# Mutating a nanobody against a Lymnaeoidea ubiquitin-like protein

The target is a ubiquitin-like domain-containing protein from Lymnaeoidea, possibly just one domain of it: MMSGDAVRYCRIEFHCQINQRTISLHQADCGTLTRIMNLKKDLENVFGLPPDQQEWYIREIQLHNEQNLQYYGIKDNSGNRNPFKIFVKNR

The starting nanobody, numbered sequentially like the target: QVQLQESGGGLVQPGGSLRLSCAASGFISDYNIMRWYRQAPGEEREFVAFIMLSYNLTNYADSVKGRFTISRDNGKNTLYLQMNSLKPEDTAVYFCVASSRSGNKSWGQGTQVTVSS

Computed backbone of the complex, before any changes:
Amino acid sequence: MMSGDAVRYCRIEFHCQINQRTISLHQADCGTLTRIMNLKKDLENVFGLPPDQQEWYIREIQLHNEQNLQYYGIKDNSGNRNPFKIFVKNR
Amino acid sequence: QVQLQESGGGLVQPGGSLRLSCAASGFISDYNIMRWYRQAPGEEREFVAFIMLSYNLTNYADSVKGRFTISRDNGKNTLYLQMNSLKPEDTAVYFCVASSRSGNKSWGQGTQVTVSS
């Protein structure tokens, strides 16, 4: 088991949107090495959307299920940085 | 299947506090979200709060934000709702609910909270 790096976390602010309007905000500590599909499964009940209806974006870049947050440059922000914003759109 | 038992309800004056408990037993490991709902007579059930500990994620209905705190005992399978600054409109039967990752829900029997002078 890799020490430390396997459990690195970042604070994420999820902006759940309908028609480009934010309808809810949620903050969560997400593992940066966790597959995005697994994050979607765990947060399904929070967003009220099954994983296949959750499209995640950082700005204009869509996050793909097979990757993790670190792949997209999202790293541990436990050093008191503002949370990273991810937009969750309903397909 | 998880079984839930609420306790801690009662009669309290406006401005008072109560702490509700929800003891969980049975097969708990598949349940990832714990919630409190409430229902006043003649009304629909209303969301109050939820907690998802693995993500350090809590959320509250606007009507209780700042006054109620949801928490869970480390090492025990007990969910709490600390209710401060209680108002008559908080009068209801309070239910705890466990939700599994597969979408199954288990409801407790409810505990009555009455806020009146």

Every structure and every change in binding described here is a model's prediction, with nothing measured at the bench.

## 1. What do M52R and S100L do to the starting design?

M52R in CDR2 and S100L in CDR3 are together predicted to impair binding. One adds a positive charge and the other a hydrophobic side chain. The model cannot place either the starting design or this variant reliably on the target, so there are no contacts to explain the loss. The starting design remains the incumbent.

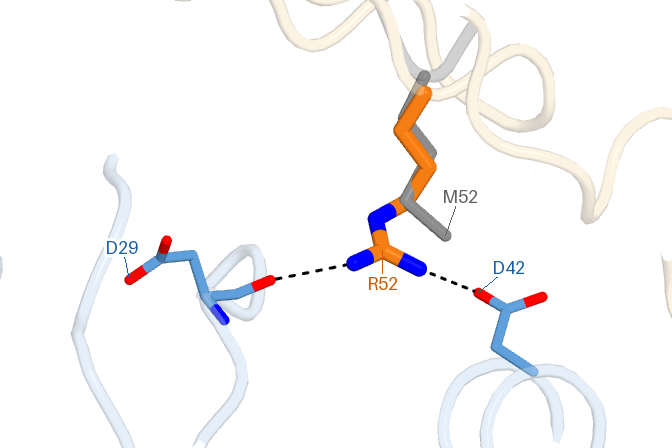
M52R near target Asp29 and Asp42, with the old binder laid onto the new pose; close-ups show the old side chain in gray, the new in orange and target residues in blue. Here and below, any dashes link polar atoms that lie close in one sampled model; only those that persist from model to model count as bonds in the text.

## 2. What if CDR2's tyrosine moves along by one position?

Y55S with N56Y is disfavored by the calculation. The pair leaves a small polar side chain at 55 and puts the ring at 56. The binding mode stays uncertain, giving no structural reason for the result, and both mutations are dropped.

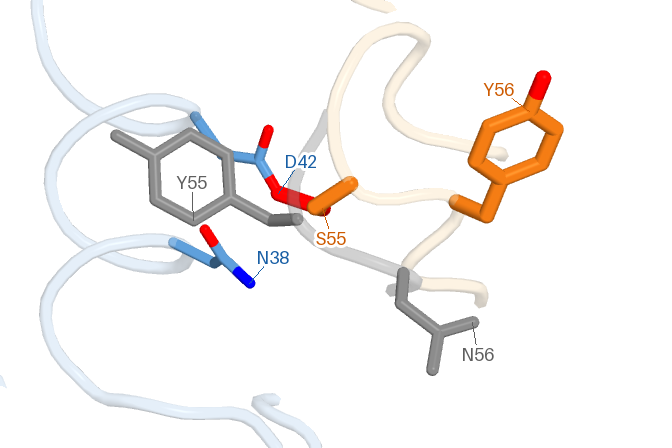
Y55S and N56Y near target Asn38 and Asp42, with the old binder laid onto the new pose.

## 3. How does a phenylalanine and valine pair fare in CDR2?

S54F with Y55V brings a large predicted gain, and a well-defined complex appears. The nanobody's Phe54 packs against target Met1, Val7 and Thr34, while its backbone hydrogen-bonds to the backbone of target Gly31. Next door, Val55 rests on Asp42 and Leu43 of the target's helix.

A plausible reading is that the ring and the compact valine cover nonpolar surface that serine and tyrosine fit poorly. Their separate contributions are unknown. This variant becomes the incumbent.

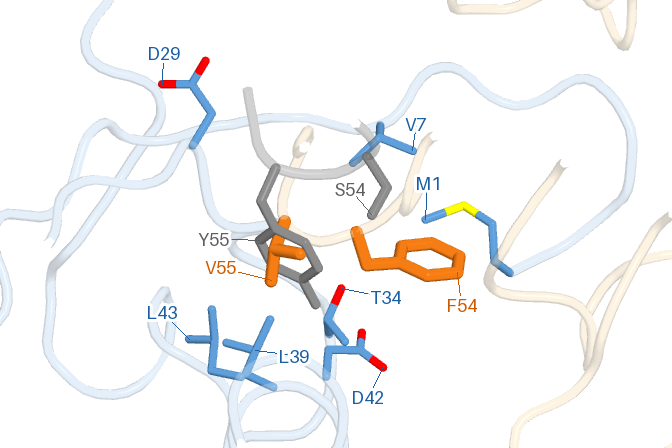
Y55V and S54F with target Met1, Val7, Asp29, Thr34, Leu39, Asp42 and Leu43.

## 4. What comes of pairing N32F with R101N?

The model finds the nanobody far less likely to bind with N32F in CDR1 and R101N in CDR3. In the incumbent, Asn32 hydrogen-bonds to target Asp42, and Arg101 forms a salt bridge with that same acid while lying against target Asn38.

The variant has no dependable placement. Phenylalanine cannot donate a hydrogen bond, and asparagine lacks arginine's reach and charge, so the target's carboxylate may be left short of partners. Neither mutation is kept.

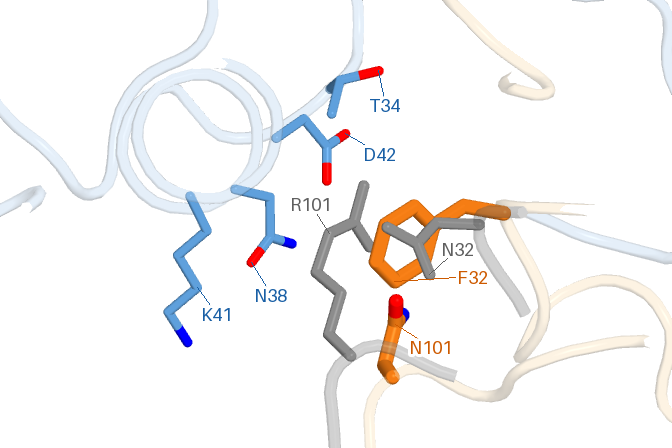
R101N and N32F with target Thr34, Asn38, Lys41 and Asp42, the variant laid onto the earlier design's pose.

## 5. What happens with aromatic rings at 26 and 53?

G26F and L53Y are predicted to destabilize the complex severely, leaving its arrangement uncertain. Gly26 in CDR1 has no consistent contact with the target, and Leu53 in CDR2 hydrogen-bonds to target Tyr9 through its backbone.

Tyrosine could make that bond too, so the contacts offer no direct explanation. Either new ring might disturb the shape of its loop. The incumbent stays.

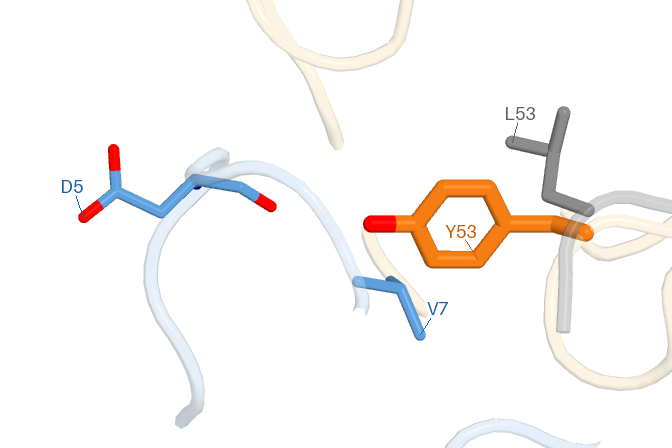
L53Y with target Asp5 and Val7.

## 6. How do leucine at 32 and methionine at 55 compare?

N32L with V55M gives a large predicted loss, and the model no longer settles on a complex. Leucine is close to asparagine in size but cannot reproduce its hydrogen bond to target Asp42. Methionine is longer and more flexible than valine and may sit poorly against target Asp42 and Leu43. Either could be responsible, and both are discarded.

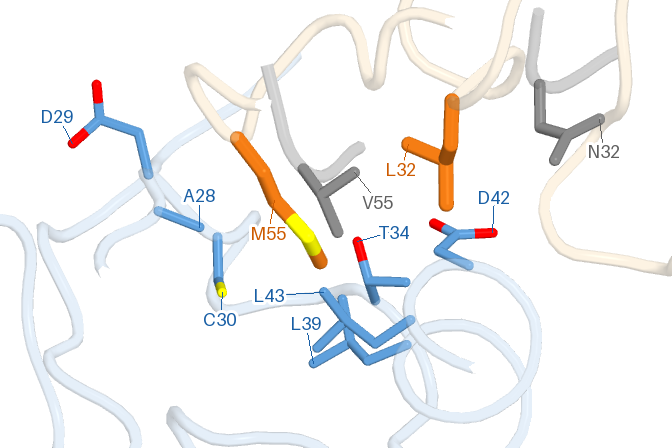
V55M and N32L with target Ala28, Asp29, Cys30, Thr34, Leu39, Asp42 and Leu43.

## 7. What is the effect of F27L with R101Y?

F27L in CDR1 and R101Y in CDR3 are predicted to improve binding. Position 27 has no regular contact with the target before or after. At 101, arginine's salt bridge to target Asp42 gives way to a hydrogen bond from tyrosine, which packs along target Asn38, Lys41 and Asp42.

Tyrosine seems suited to this helix face, offering a broad ring for packing and a donor for the acid. Still, Leu27 could contribute indirectly, so the gain belongs to the pair. Both mutations enter the incumbent.

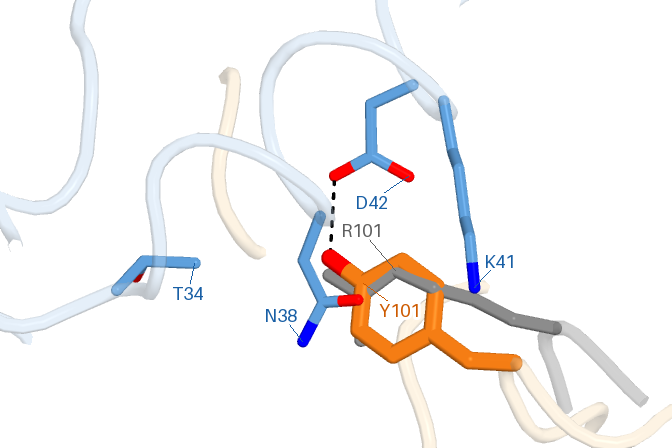
R101Y with target Thr34, Asn38, Lys41 and Asp42.

## 8. What do N32Y and L53F change?

The calculation strongly disfavors N32Y with L53F. Tyr32 only grazes target Asp42, where asparagine made a hydrogen bond. Phe53 retains the backbone bond to target Tyr9, but the nanobody's unchanged Asn56 loses its hydrogen bond to target Asp29.

The larger side chains may shift the loops enough to weaken polar contacts at both acids. Having a hydroxyl does not ensure that it points the right way. The variant is set aside.

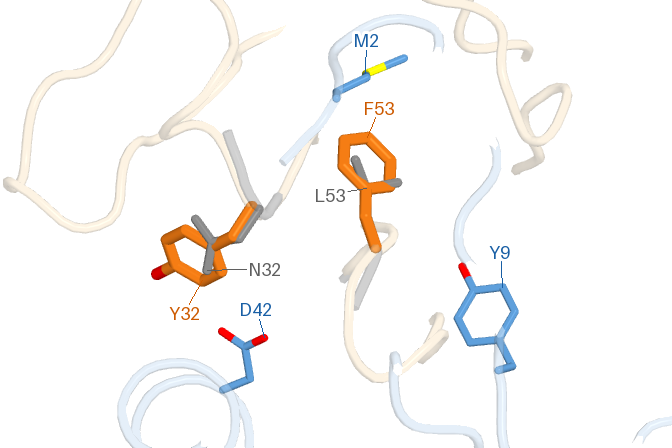
L53F and N32Y with target Met2, Tyr9 and Asp42.

## 9. What about I28L with tryptophan at 54?

I28L and F54W are predicted to impair binding sharply. Position 28 in CDR1 makes no lasting target contact with either side chain. Trp54 keeps what phenylalanine has, packing on target Val7 and Thr34 and bonding backbone to backbone with Gly31.

The visible change is in the nanobody's framework, where Asn74 loses its packing on target Ala6 and its hydrogen bond to the Val7 backbone. The bigger ring may nudge the partners apart there, though an effect of Leu28 cannot be excluded. Phe54 and Ile28 remain.

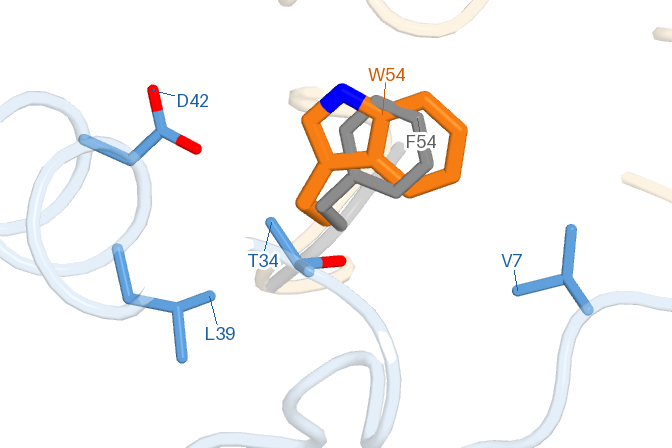
F54W with target Val7, Thr34, Leu39 and Asp42.

## 10. How does the model rate L53V with Y101M?

A steep predicted loss follows L53V with Y101M, and the binding mode becomes unclear. Methionine has neither the ring that lies along target Asn38 and Lys41 nor a donor for Asp42. Valine branches close to the backbone, which might alter how position 53 meets target Tyr9. The incumbent is unchanged.

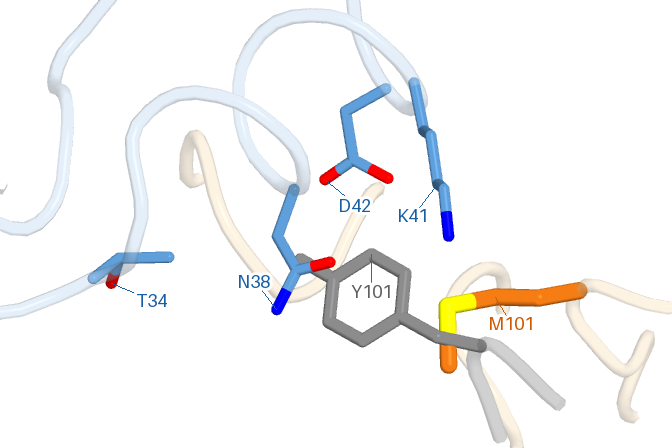
Y101M with target Thr34, Asn38, Lys41 and Asp42.

## 11. What do methionine and proline do in CDR2?

With L53M and V55P, binding is much less likely by the model, which finds no convincing placement. These positions flank the nanobody's Phe54, with Leu53 bonding to target Tyr9 and Val55 packing on target Asp42 and Leu43. Proline restricts the backbone and removes its amide hydrogen, so it could distort the whole stretch, although Met53 may share the blame. Neither is carried forward.

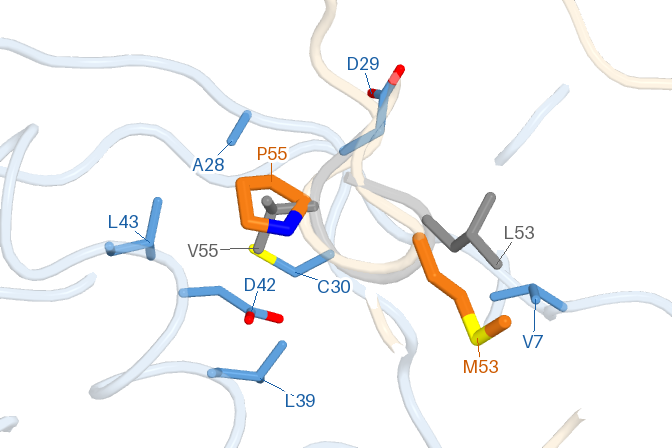
V55P and L53M with target Val7, Ala28, Asp29, Cys30, Leu39, Asp42 and Leu43, the variant laid onto the earlier design's pose.

## 12. What follows from I28L with glycine at 53?

I28L with L53G is predicted to destabilize the complex greatly, and no reliable structure emerges. Ile28 has no regular target contact to lose, while glycine could in principle keep the backbone bond to target Tyr9.

Larger, similar and smaller replacements for Leu53 have now all accompanied heavy predicted losses. This suggests that leucine's particular shape supports CDR2, though a second mutation is present each time. The incumbent holds.

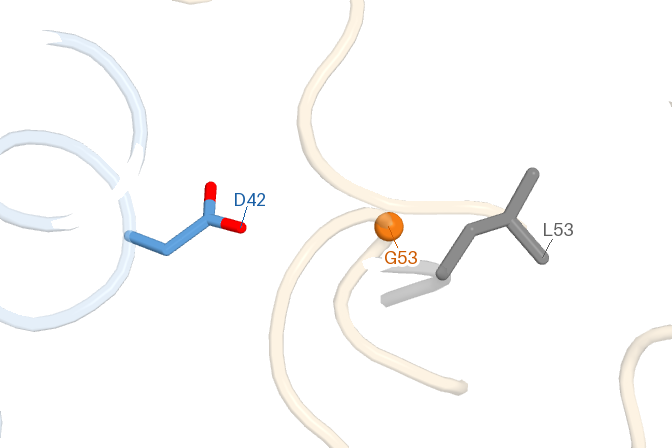
L53G with target Asp42.

## 13. What if arginine returns to 101 alongside L57I?

L57I with Y101R leaves predicted binding essentially unchanged. In CDR2, Ile57 brushes target Leu43 and Val46 just as leucine does. Arg101 packs on target Asn38 and Lys41 and restores the salt bridge to Asp42.

Arginine and tyrosine thus appear to be alternative ways of covering the helix while engaging its acid. That is further reason not to credit tyrosine alone for the predicted gain in variant 7. The incumbent keeps Leu57 and Tyr101.

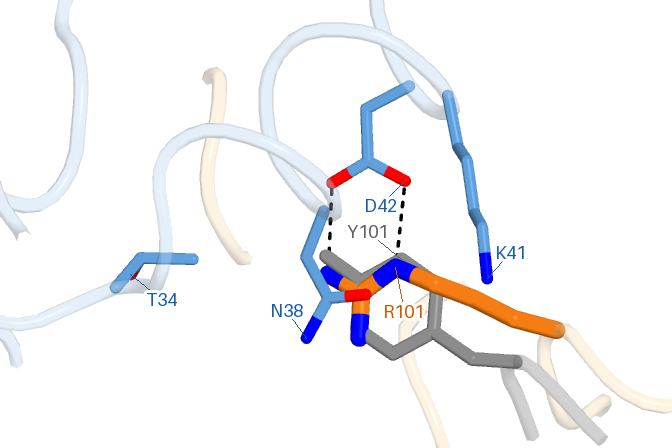
Y101R with target Thr34, Asn38, Lys41 and Asp42.

## 14. What happens when the rings at 54 and 101 trade places?

F54Y with Y101F is heavily disfavored by the calculation, and the nanobody's position becomes uncertain. The swap adds a hydroxyl to the ring that packs on target Val7 and Thr34, and removes one from the ring that hydrogen-bonds to target Asp42.

Burying a polar group without a partner can be costly, as can taking a donor from a carboxylate. Either may apply here, and the swap is not kept.

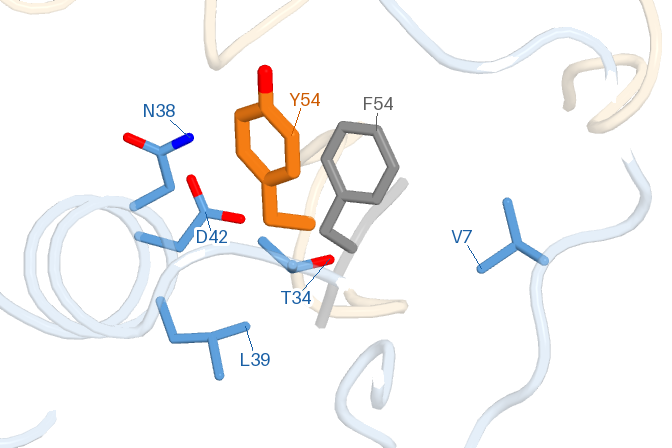
F54Y with target Val7, Thr34, Asn38, Leu39 and Asp42.

## 15. How does CDR2 respond to L53D and F54A?

L53D and F54A produce a large predicted loss, with no trustworthy complex to inspect. Alanine removes the ring that covers target Val7 and Thr34. Aspartate puts a negative charge at the position that bonds to target Tyr9, in a loop already close to target Asp29 and Asp42. Lost packing and charge repulsion are both plausible causes, and the incumbent stands.

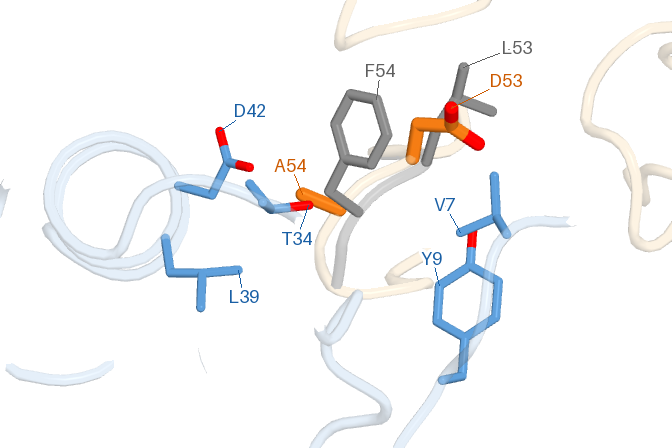
F54A and L53D with target Val7, Tyr9, Thr34, Leu39 and Asp42.

## 16. Where do F50Y and M52K take the design?

F50Y and M52K, both in CDR2, are predicted to stabilize the complex. Neither ring at 50 touches the target consistently. Met52 simply packs on target Asp42, whereas Lys52 keeps that packing and adds a hydrogen bond to the same residue's backbone.

Lysine's long chain can plausibly stand in for methionine while its amino group supplies a donor. Arginine here accompanied a predicted loss in variant 1, but with S100L and before CDR2 was reshaped, so the comparison says little about charge. Tyr50 may also contribute, and both mutations join the incumbent.

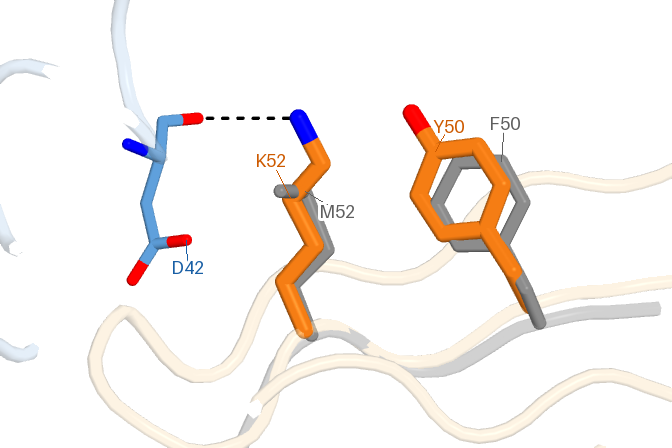
M52K and F50Y with target Asp42.

## 17. What results from G26I with L57A?

The model makes binding far less likely with G26I and L57A. Position 26 still has no stable target contact, and Ala57 gives up leucine's light touch on target Gln27, Ala28, Leu43 and Val46.

The effects spread further. The nanobody's Phe54 leaves target Val7 and picks up Asn38 and Asp42, its Asn56 loses the bond to target Asp29, and its Asn74 stops packing on target Ala6. The nanobody appears to shift, perhaps because Leu57 props it in place or because CDR1 needs glycine's flexibility. Both mutations are dropped.

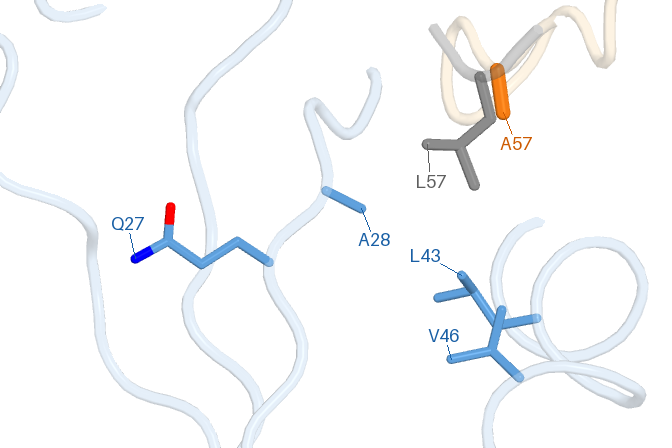
L57A with target Gln27, Ala28, Leu43 and Val46.

## 18. What does N32Y do together with serine at 54?

N32Y with F54S is predicted to impair binding substantially. Tyr32 again trades asparagine's hydrogen bond for a glancing contact with target Asp42. Ser54 keeps the backbone bond to target Gly31 and the contact with Thr34, and even hydrogen-bonds to Asp42, but it no longer packs on Val7.

Elsewhere, the nanobody's Asn56 loses its bond to target Asp29, and its Tyr101 comes away from target Lys41. The Asn56 bond also vanishes in variant 8, hinting that N32Y is involved. Serine's new bond does not appear to offset these losses, and the incumbent stays.

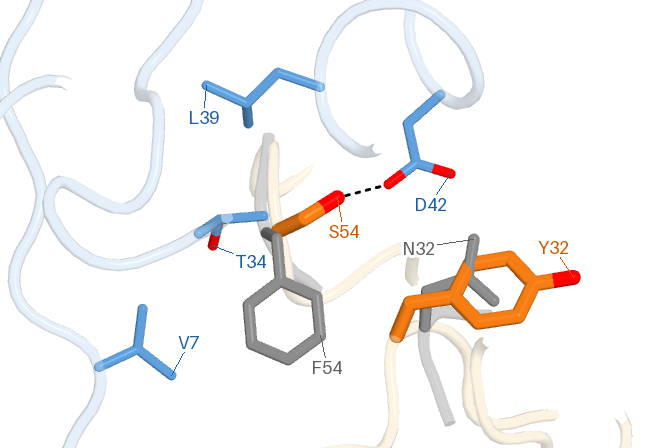
F54S and N32Y with target Val7, Thr34, Leu39 and Asp42.

## What this target wants from a binder

The best design is variant 16, which carries F27L, F50Y, M52K, S54F, Y55V and R101Y. It has a confidently modelled interface and is predicted to bind far better than the start.

Its sequence is: QVQLQESGGGLVQPGGSLRLSCAASGLISDYNIMRWYRQAPGEEREFVAYIKLFVNLTNYADSVKGRFTISRDNGKNTLYLQMNSLKPEDTAVYFCVASSYSGNKSWGQGTQVTVSS

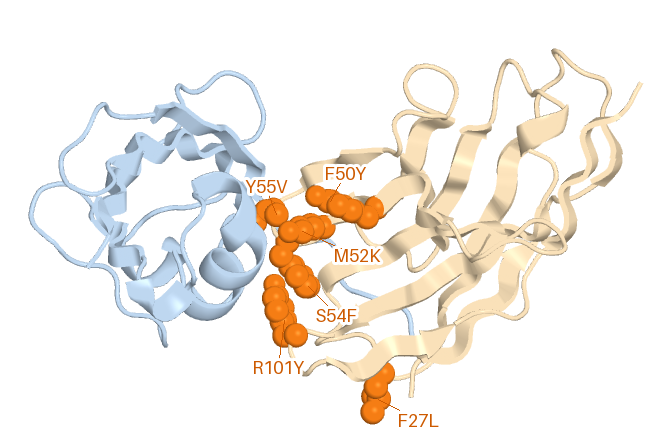
The final complex, with the target in pale blue, the nanobody in pale orange and side chains that differ from the start as orange spheres.

The predictions favor an interface centered on CDR2, though every mutation comes in a pair and individual preferences are inferred. Position 54 suits phenylalanine, packed on target Val7 and Thr34 with a backbone bond to Gly31. Position 55 suits a compact valine against target Asp42 and Leu43. Leu53 and Asn56 both meet target Tyr9, and Asn56 also bonds to Asp29.

Around target Asp42, the model favors well-placed hydrogen-bond donors: a short asparagine at 32, lysine at 52 reaching the backbone, and tyrosine or arginine at 101, lying along target Asn38 and Lys41. The nanobody's framework contributes too. Arg72 bonds to target Tyr9, Asn74 holds Ala6 and Val7, and Asn77 bonds to the backbone of Met2 and Gly4. Leu27 in CDR1 also packs on target Met2 in this final model.

The calculations argue against bulky or nonpolar residues at 32, replacing Leu53, and enlarging, shrinking or adding a hydroxyl to Phe54. They also disfavor variants with methionine or proline at 55, a short or nonpolar side chain at 101, alanine at 57, or a large residue in place of Gly26.